Designing a minibinder against a SnoaL-like protein

The target is a SnoaL-like domain-containing protein from the Terrabacteria group.

Target sequence: MNATEVLTKYQSINSENITAQEELIVSLFDAIDSSDFELLVKYFDQDIIYQRPGYQDLIGIDKLLHFYQYDRVISSGKHHIEKIVVAEKYGSCWGQFIGVHKNGSQLNEMFADVYSFENGKIKTRRSYFFRPAI

Starting binder: SKEFSEDEMNSLIKAVLQKAPEVAEEGSEESEKEADRLLDVVVQGIMMLQSGEATPTEVLRYLLPHPQ

Computed backbone of the complex, before any changes:
């Protein structure tokens, strides 16, 4: 099946559930960028699996919060979202992160995420940067 | 052949994401792994686009595992 045939087949699926998932992703990055990490319990399932290059899998909400509070090497920054694309059970988001490393150096990184959703929350998240361990 | 726009690429990404639940619908370990591989393919396509090393048309071809 070529790209035109796929686009034709699937172009009409959808509209209303997608807004809630887009809002979830936007709220996630707003919380991260504001360092309001306690809000993440609202966005992630208690059994979240978060995969990030350079780290072991972060399994469960407690390990996820510990990562953001203590282990993340980013001191501050902002995710500039270029695009969010969501479907019923899965979604993706990508853009550019501009910020500062805890060692004081500048960060300018493209990022991409994929998500699965369950019960209005993120059940799995896989983040990609071109550089690992950030 | 036809060049595809970023909007057409984004619509294809959405279509692949919508297909993944159909693949996972049986609930078996095998079908769950195949759905996960579709998500990996999506991310790889996005990263090719962001790097500037692929056009939207080339990303679309990558997202479609058939040789068309």
């Amino acid at each position: 099946m070529n790209a035109t045939e796929v686009l034709t087949k699937y172009q009409s699926i959808n509209s209303e559930n997608i807004t809630a998932q887009e809002e979830l992703i936007v709220s996630l990055f707003d919380a991260i960028d504001s360092s309001d990490f306690e809000l993440l319990v609202k966005y992630f399932d208690q059994d979240i699996i978060y995969q990030r290059p350079g780290y072991q899998d972060l399994i469960g909400i407690d390990k996820l919060l510990h990562f953001y509070q203590y282990d993340r090497v980013i001191s501050s920054g902002k995710h500039h979202i270029e695009k969010i694309v969501v479907a019923e059970k899965y979604g993706s988001c990508w853009g550019q992160f501009i910020g500062v490393h805890k060692n004081g150096s500048q960060l300018n990184e493209m990022f991409a995420d994929v998500y699965s959703f369950e019960n209005g929350k993120i059940k799995t998240r896989r983040s990609y940067f071109f550089r690992p361990a950030i | 052949s036809k060049e595809f726009s970023e909007d057409e690429m984004n619509s294809l990404i959405k279509a692949v994401l919508q297909k993944a639940p159909e693949v996972a619908e049986e609930g078996s370990e095998e079908s769950e792994k195949e759905a996960d591989r579709l998500l990996d393919v999506v991310v790889q396509g996005i990263m090719m686009l962001q790097s500037g090393e692929a056009t939207p048309t080339e990303v679309l071809r990558y997202l479609l595992p058939h040789p068309q």

Every structure and outcome here is a computed prediction, and none has been measured in the laboratory.

1. The binder's Asp40, in helix 2, forms a salt bridge with target Arg126 and a hydrogen bond with Tyr128. What happens when D40W replaces its charge with a large ring? Predicted binding is about the same, so the starting design remains the current lead. The variant cannot be placed reliably on the target, so its contacts offer no explanation.

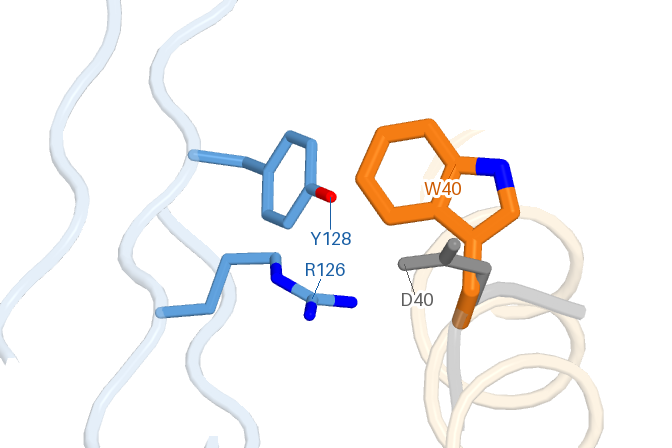
D40W laid onto the earlier design's pose, with the old side chain gray, the new one orange, and target Arg126 and Tyr128 blue. Here and below, any dashes link polar atoms that lie close in one sampled model; the description keeps to bonds found in a majority of the models.

2. Leu12, in the binder's first helix, rests against target Val6. Does L12M, trading one hydrophobic side chain for another, matter? Predicted affinity is far higher, and this variant becomes the current lead. Met12 touches Ala3, Val6 and Leu7 along the target's first helix, probably because its longer, unbranched chain can follow that nonpolar surface.

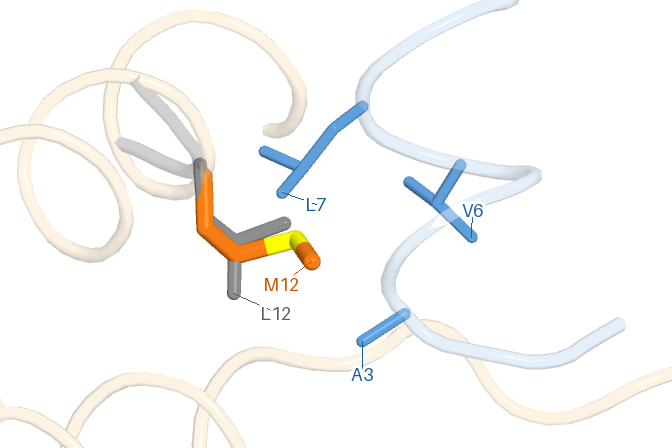
L12M beside target Ala3, Val6 and Leu7.

3. Binder Leu17 lies against Val85, Tyr90 and Gly91 on the target's strands. How does the shorter side chain of L17V fare? It is predicted to bind far worse, and leucine stays. The modelled placement is too uncertain to read, but valine may fall short of the strands, and it also suits a helix less well.

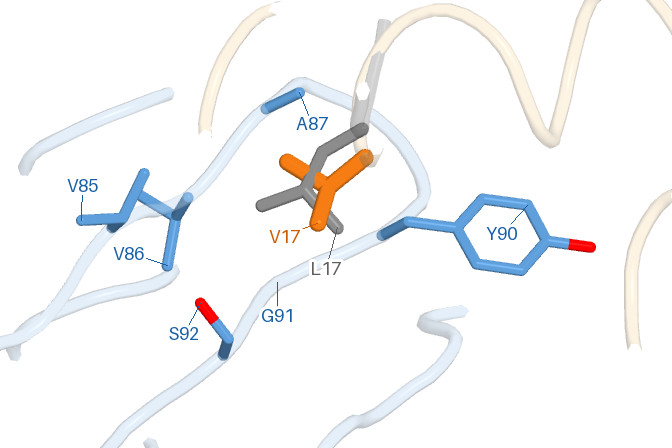
L17V with target Val85, Tyr90, Gly91 and their neighbours.

4. Further along helix 1, Pro21 meets target Lys89 and Tyr90. What does P21Q do? The modelled interaction gets stronger, and the swap joins L12M in the current lead. Gln21 keeps both neighbours and adds a hydrogen bond to the backbone of Lys89, while binder Leu17 gains target Val86. The new bond, which proline cannot donate, is a plausible reason, although binder Gln18 loses its own bond to the target backbone.

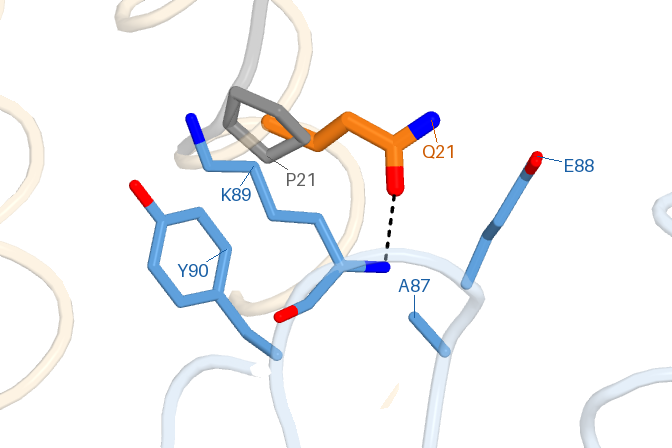
P21Q beside target Ala87, Glu88, Lys89 and Tyr90.

5. In the current lead, Lys14 of helix 1 hydrogen-bonds to the backbone of target Ile13. What comes of putting a ring there with K14Y? Predicted binding is weaker, and the swap is dropped. Tyr14 reaches target Tyr10, Val86 and Ala87, but these contacts apparently do not repay the loss of lysine's bond or charge.

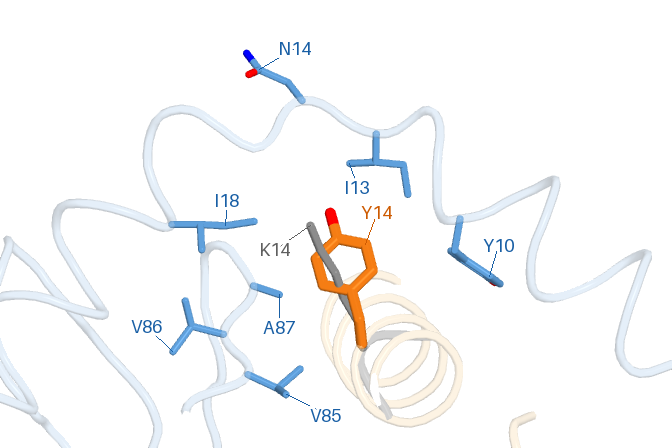
K14Y among target residues including Tyr10, Ile13, Val86 and Ala87.

6. The binder's last residue, Gln68, touches target Met1 and Val6 and hydrogen-bonds to the Met1 backbone. Does Q68V shift the balance? Predicted affinity is essentially unchanged, and the current lead stands. Val68 only grazes the same residues, which suggests that this loop end contributes little, perhaps because it is mobile.

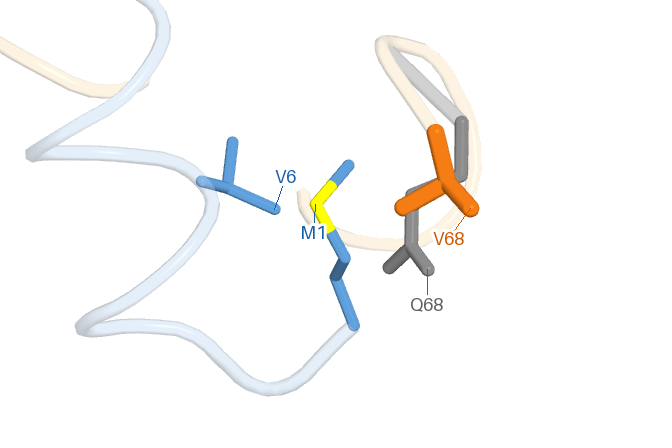
Q68V near target Met1 and Val6.

7. Binder Gln18, in helix 1, sits against target Tyr10 and Ile13. What does the broad ring of Q18W bring? The variant is predicted to bind about as well, and glutamine stays. Trp18 keeps those partners and extends to Ala87 and Glu88 in a target loop. Covering this partly polar patch may cost about as much as it returns.

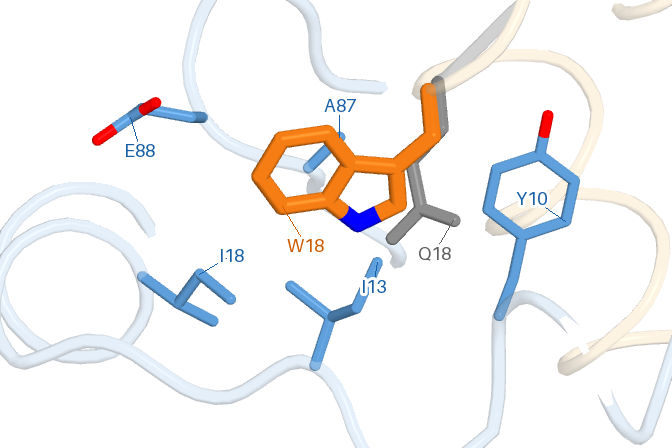
Q18W with target Tyr10, Ile13, Ile18, Ala87 and Glu88.

8. Gln50, in binder helix 2, contacts target Trp94, Met110 and Phe130 and hydrogen-bonds to the backbone of Gly95 and Phe111. What if Q50A trims it to a methyl group? The swap is computed to be highly unfavorable and is set aside. Ala50 only brushes Met110 and Phe130. Glutamine probably does two jobs here, filling space between bulky side chains while its amide satisfies the target's backbone.

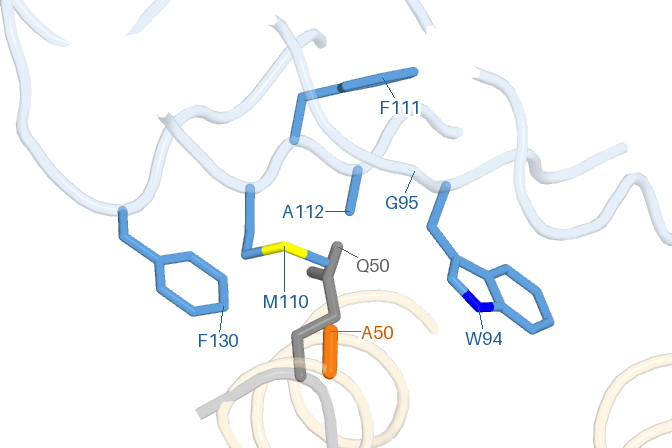
Q50A among target Trp94, Gly95, Met110, Phe111, Ala112 and Phe130.

9. Back in helix 1, Ile13 leans on target Val85 and Trp94. How does an amide behave there in I13N? Predicted binding is far weaker, so isoleucine remains. Asn13 makes only faint contact with target Ser92 and Trp94, and binder Phe4, Met12 and Ala15 lose contacts with the target's first helix. A polar group seems ill suited to this hydrophobic patch, and the disturbance appears to spread.

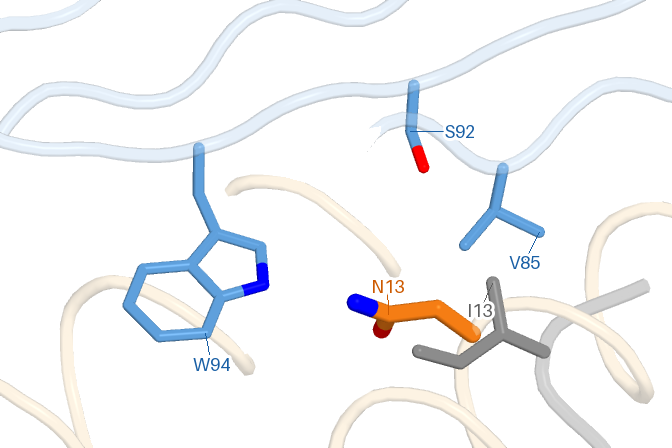
I13N facing target Val85, Ser92 and Trp94.

10. Binder Val43, in helix 2, touches Val114 and Tyr128 on the target's strands. What follows from enlarging it with V43Y? Predicted affinity is lower, and the current lead is kept. Tyr43 still meets Tyr128 but loses Val114, suggesting that the ring does not fit where valine sat.

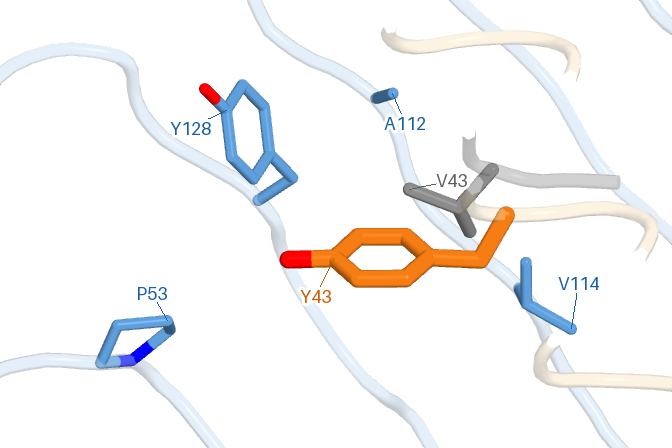
V43Y with target Pro53, Ala112, Val114 and Tyr128.

11. Asp36, in binder helix 2, forms a salt bridge with target Arg126, while Leu64, in the binder's tail, touches target Asn2, Ala3 and Val6. What happens when D36G+L64G removes both side chains? The modelled interaction gets much weaker, and neither swap is kept. Gly36 hardly reaches Arg126, Gly64 has no stable partner, and binder Phe4 and Met12 lose contacts with the target's first helix. Lost packing, the lost bridge and glycine's flexibility could all contribute, and this step cannot separate them.

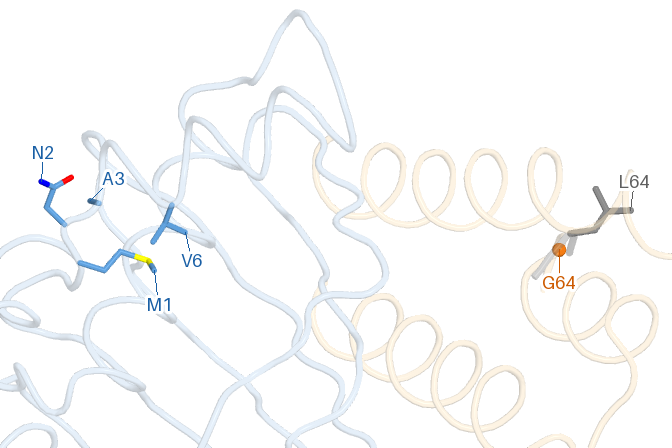
L64G beside target Met1, Asn2, Ala3 and Val6.

12. Now take binder Asp36 again, paired with target Arg126, and Val43, against target Val114 and Tyr128. Where does D36Q+V43G land? It is predicted to bind better, and both swaps enter the current lead. Gln36 has no lasting target contact and Gly43 only skims valine's partners, but binder Met47 gains target Phe129 and binder Leu49 gains target Trp94. Less bulk at 43 may let helix 2 settle differently, though neither swap is tested alone. The salt bridge from position 36 seems dispensable here.

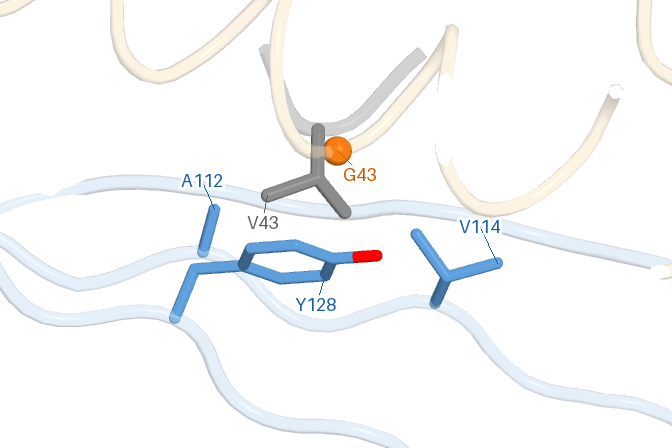
V43G facing target Ala112, Val114 and Tyr128.

13. Phe4, in the binder's opening loop, rests on target Ala3. Does the hydroxyl added by F4Y change anything? The swap is computed to be roughly neutral and is not carried forward. Tyr4 touches Ala3 too, so the shared ring probably provides the contact.

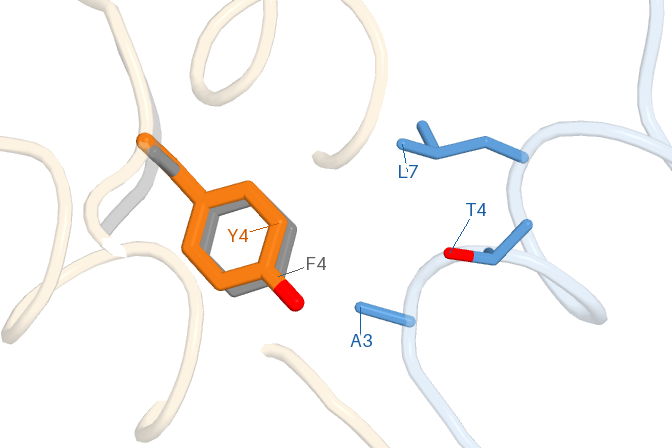
F4Y near target Ala3, Thr4 and Leu7.

14. Binder Asp40 still holds its salt bridge to target Arg126 and its hydrogen bond to Tyr128. With Asp36 gone, what does D40L do? Predicted affinity stays about level, and the current lead is unchanged. Leu40 lies against Arg126 without either polar bond. Exposed bonds compete with water, so these may be worth little, or new contacts elsewhere may offset their loss.

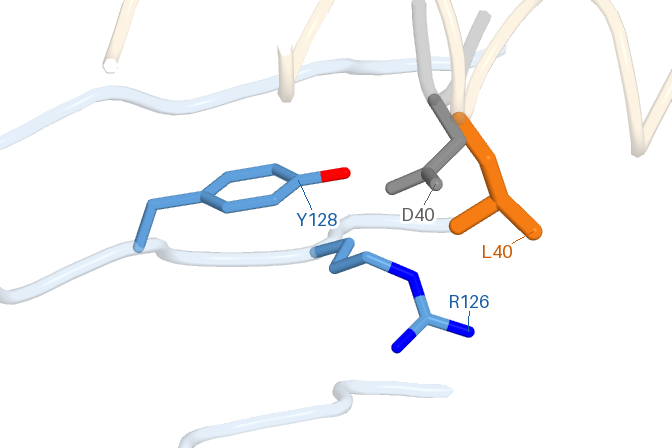
D40L beside target Arg126 and Tyr128.

15. Glu8, in binder helix 1, just grazes target Leu7, while Met47, in helix 2, contacts target Tyr128, Phe129 and Phe130. How does E8Y+M47V compare? The pair is computed to be unfavorable and is dropped. Tyr8 settles on Leu7 and Val47 keeps methionine's partners, so the local contacts do not explain the result. Binder Phe4, Leu17 and Leu49 lose contacts while others gain, hinting at a shifted fit that either swap could cause.

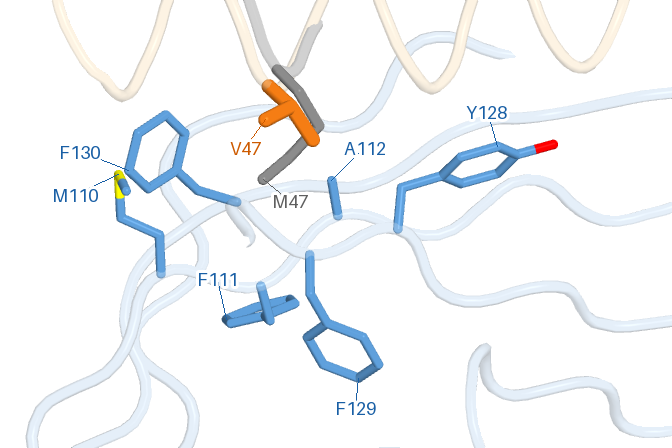
M47V with target Tyr128, Phe129, Phe130 and nearby residues.

16. Binder Leu49, in helix 2, sits against target Trp94, and Leu60, in helix 3, scarcely reaches target Ala3. What is the effect of L49V+L60F? The modelled interaction gets weaker, so both leucines stay. Neither new residue keeps a consistent target contact, and binder Met12 loses target Ala3 and Val6. Valine may be too short for Trp94, or phenylalanine may disturb the binder's own packing.

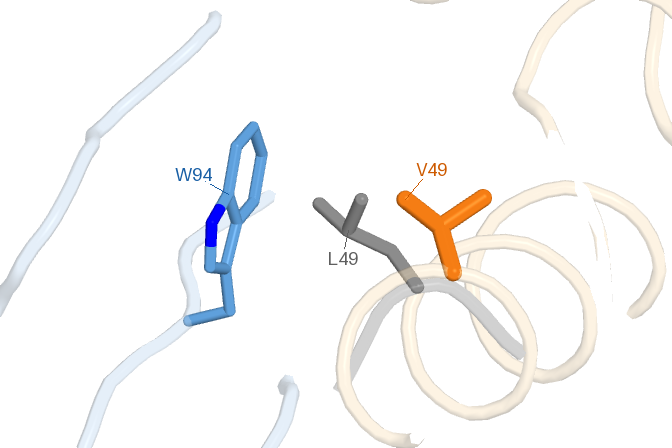
L49V near target Trp94.

17. In binder helix 2, Leu39 touches target Tyr90 and Val114, while Gly43 lightly meets Val114 and Tyr128. What happens when L39F+G43W makes both aromatic? Predicted affinity is far lower, and the pair is discarded. No dependable arrangement of the complex emerges. Crowding at 43 would agree with the tyrosine in step 10, but Phe39 may share the blame.

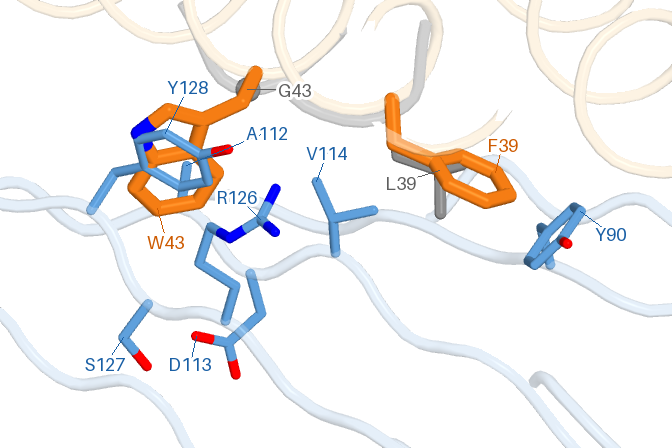
L39F+G43W laid onto the earlier design's pose, with target residues including Tyr90, Val114 and Tyr128.

18. Binder Ile46, also in helix 2, contacts target Trp94 and Ala112. How does a ring fare there in I46Y? Predicted binding is much the same, and the current lead holds. Tyr46 keeps both partners, adds target Ser92 and Cys93, and hydrogen-bonds to Ser92. Binder Ile13 meanwhile loses Trp94, so the gains and the loss may cancel.

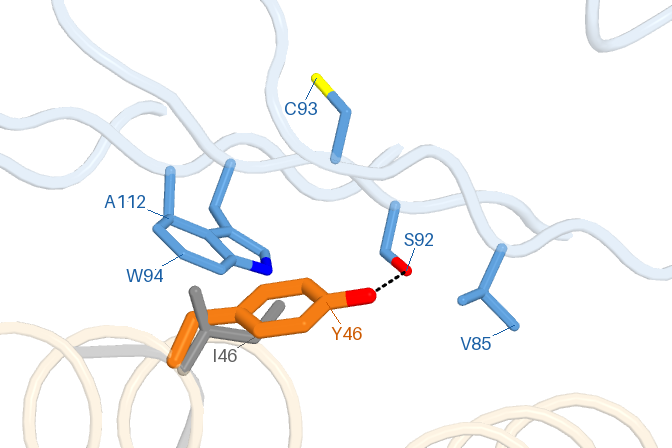
I46Y among target Val85, Ser92, Cys93, Trp94 and Ala112.

The best design overall carries L12M+P21Q+D36Q+V43G. It is predicted to bind far better than the start, and its interface is modelled with confidence.

Final binder: SKEFSEDEMNSMIKAVLQKAQEVAEEGSEESEKEAQRLLDVVGQGIMMLQSGEATPTEVLRYLLPHPQ

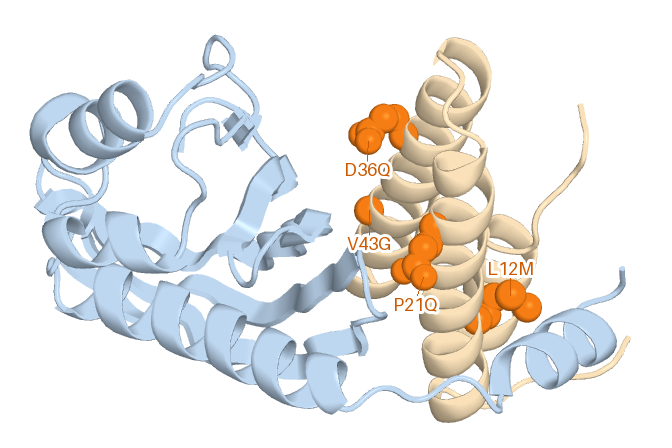
The whole final complex, with the target pale blue, the binder pale orange, and side chains that differ from the start as orange spheres.

What, then, does this target want from a binder? In helix 1, the predictions favor hydrophobic side chains with enough reach: methionine at 12 for target Ala3, Val6 and Leu7, isoleucine at 13 for Val85 and Trp94, and leucine at 17 for the strands around Val85 and Tyr90. They also favor glutamine at binder positions 21 and 50, where it can both lie against target residues and hydrogen-bond to their backbone.

In helix 2, the predictions favor little bulk at 43, with glycine there alongside glutamine at 36. Binder Leu39, Met47, Leu49, Leu60 and Leu64 are sensible to keep, although the evidence for each comes only from paired swaps. An acidic partner for target Arg126 appears optional, and binder positions 4, 18, 40, 46 and 68 accept the swaps tried without a clear predicted gain.

The predictions argue against making binder position 13 polar, shortening 17 or 50, placing tyrosine at 14 or a large ring at 43, and stripping 36 and 64 to glycine together. Touching more of the target does not by itself raise predicted affinity.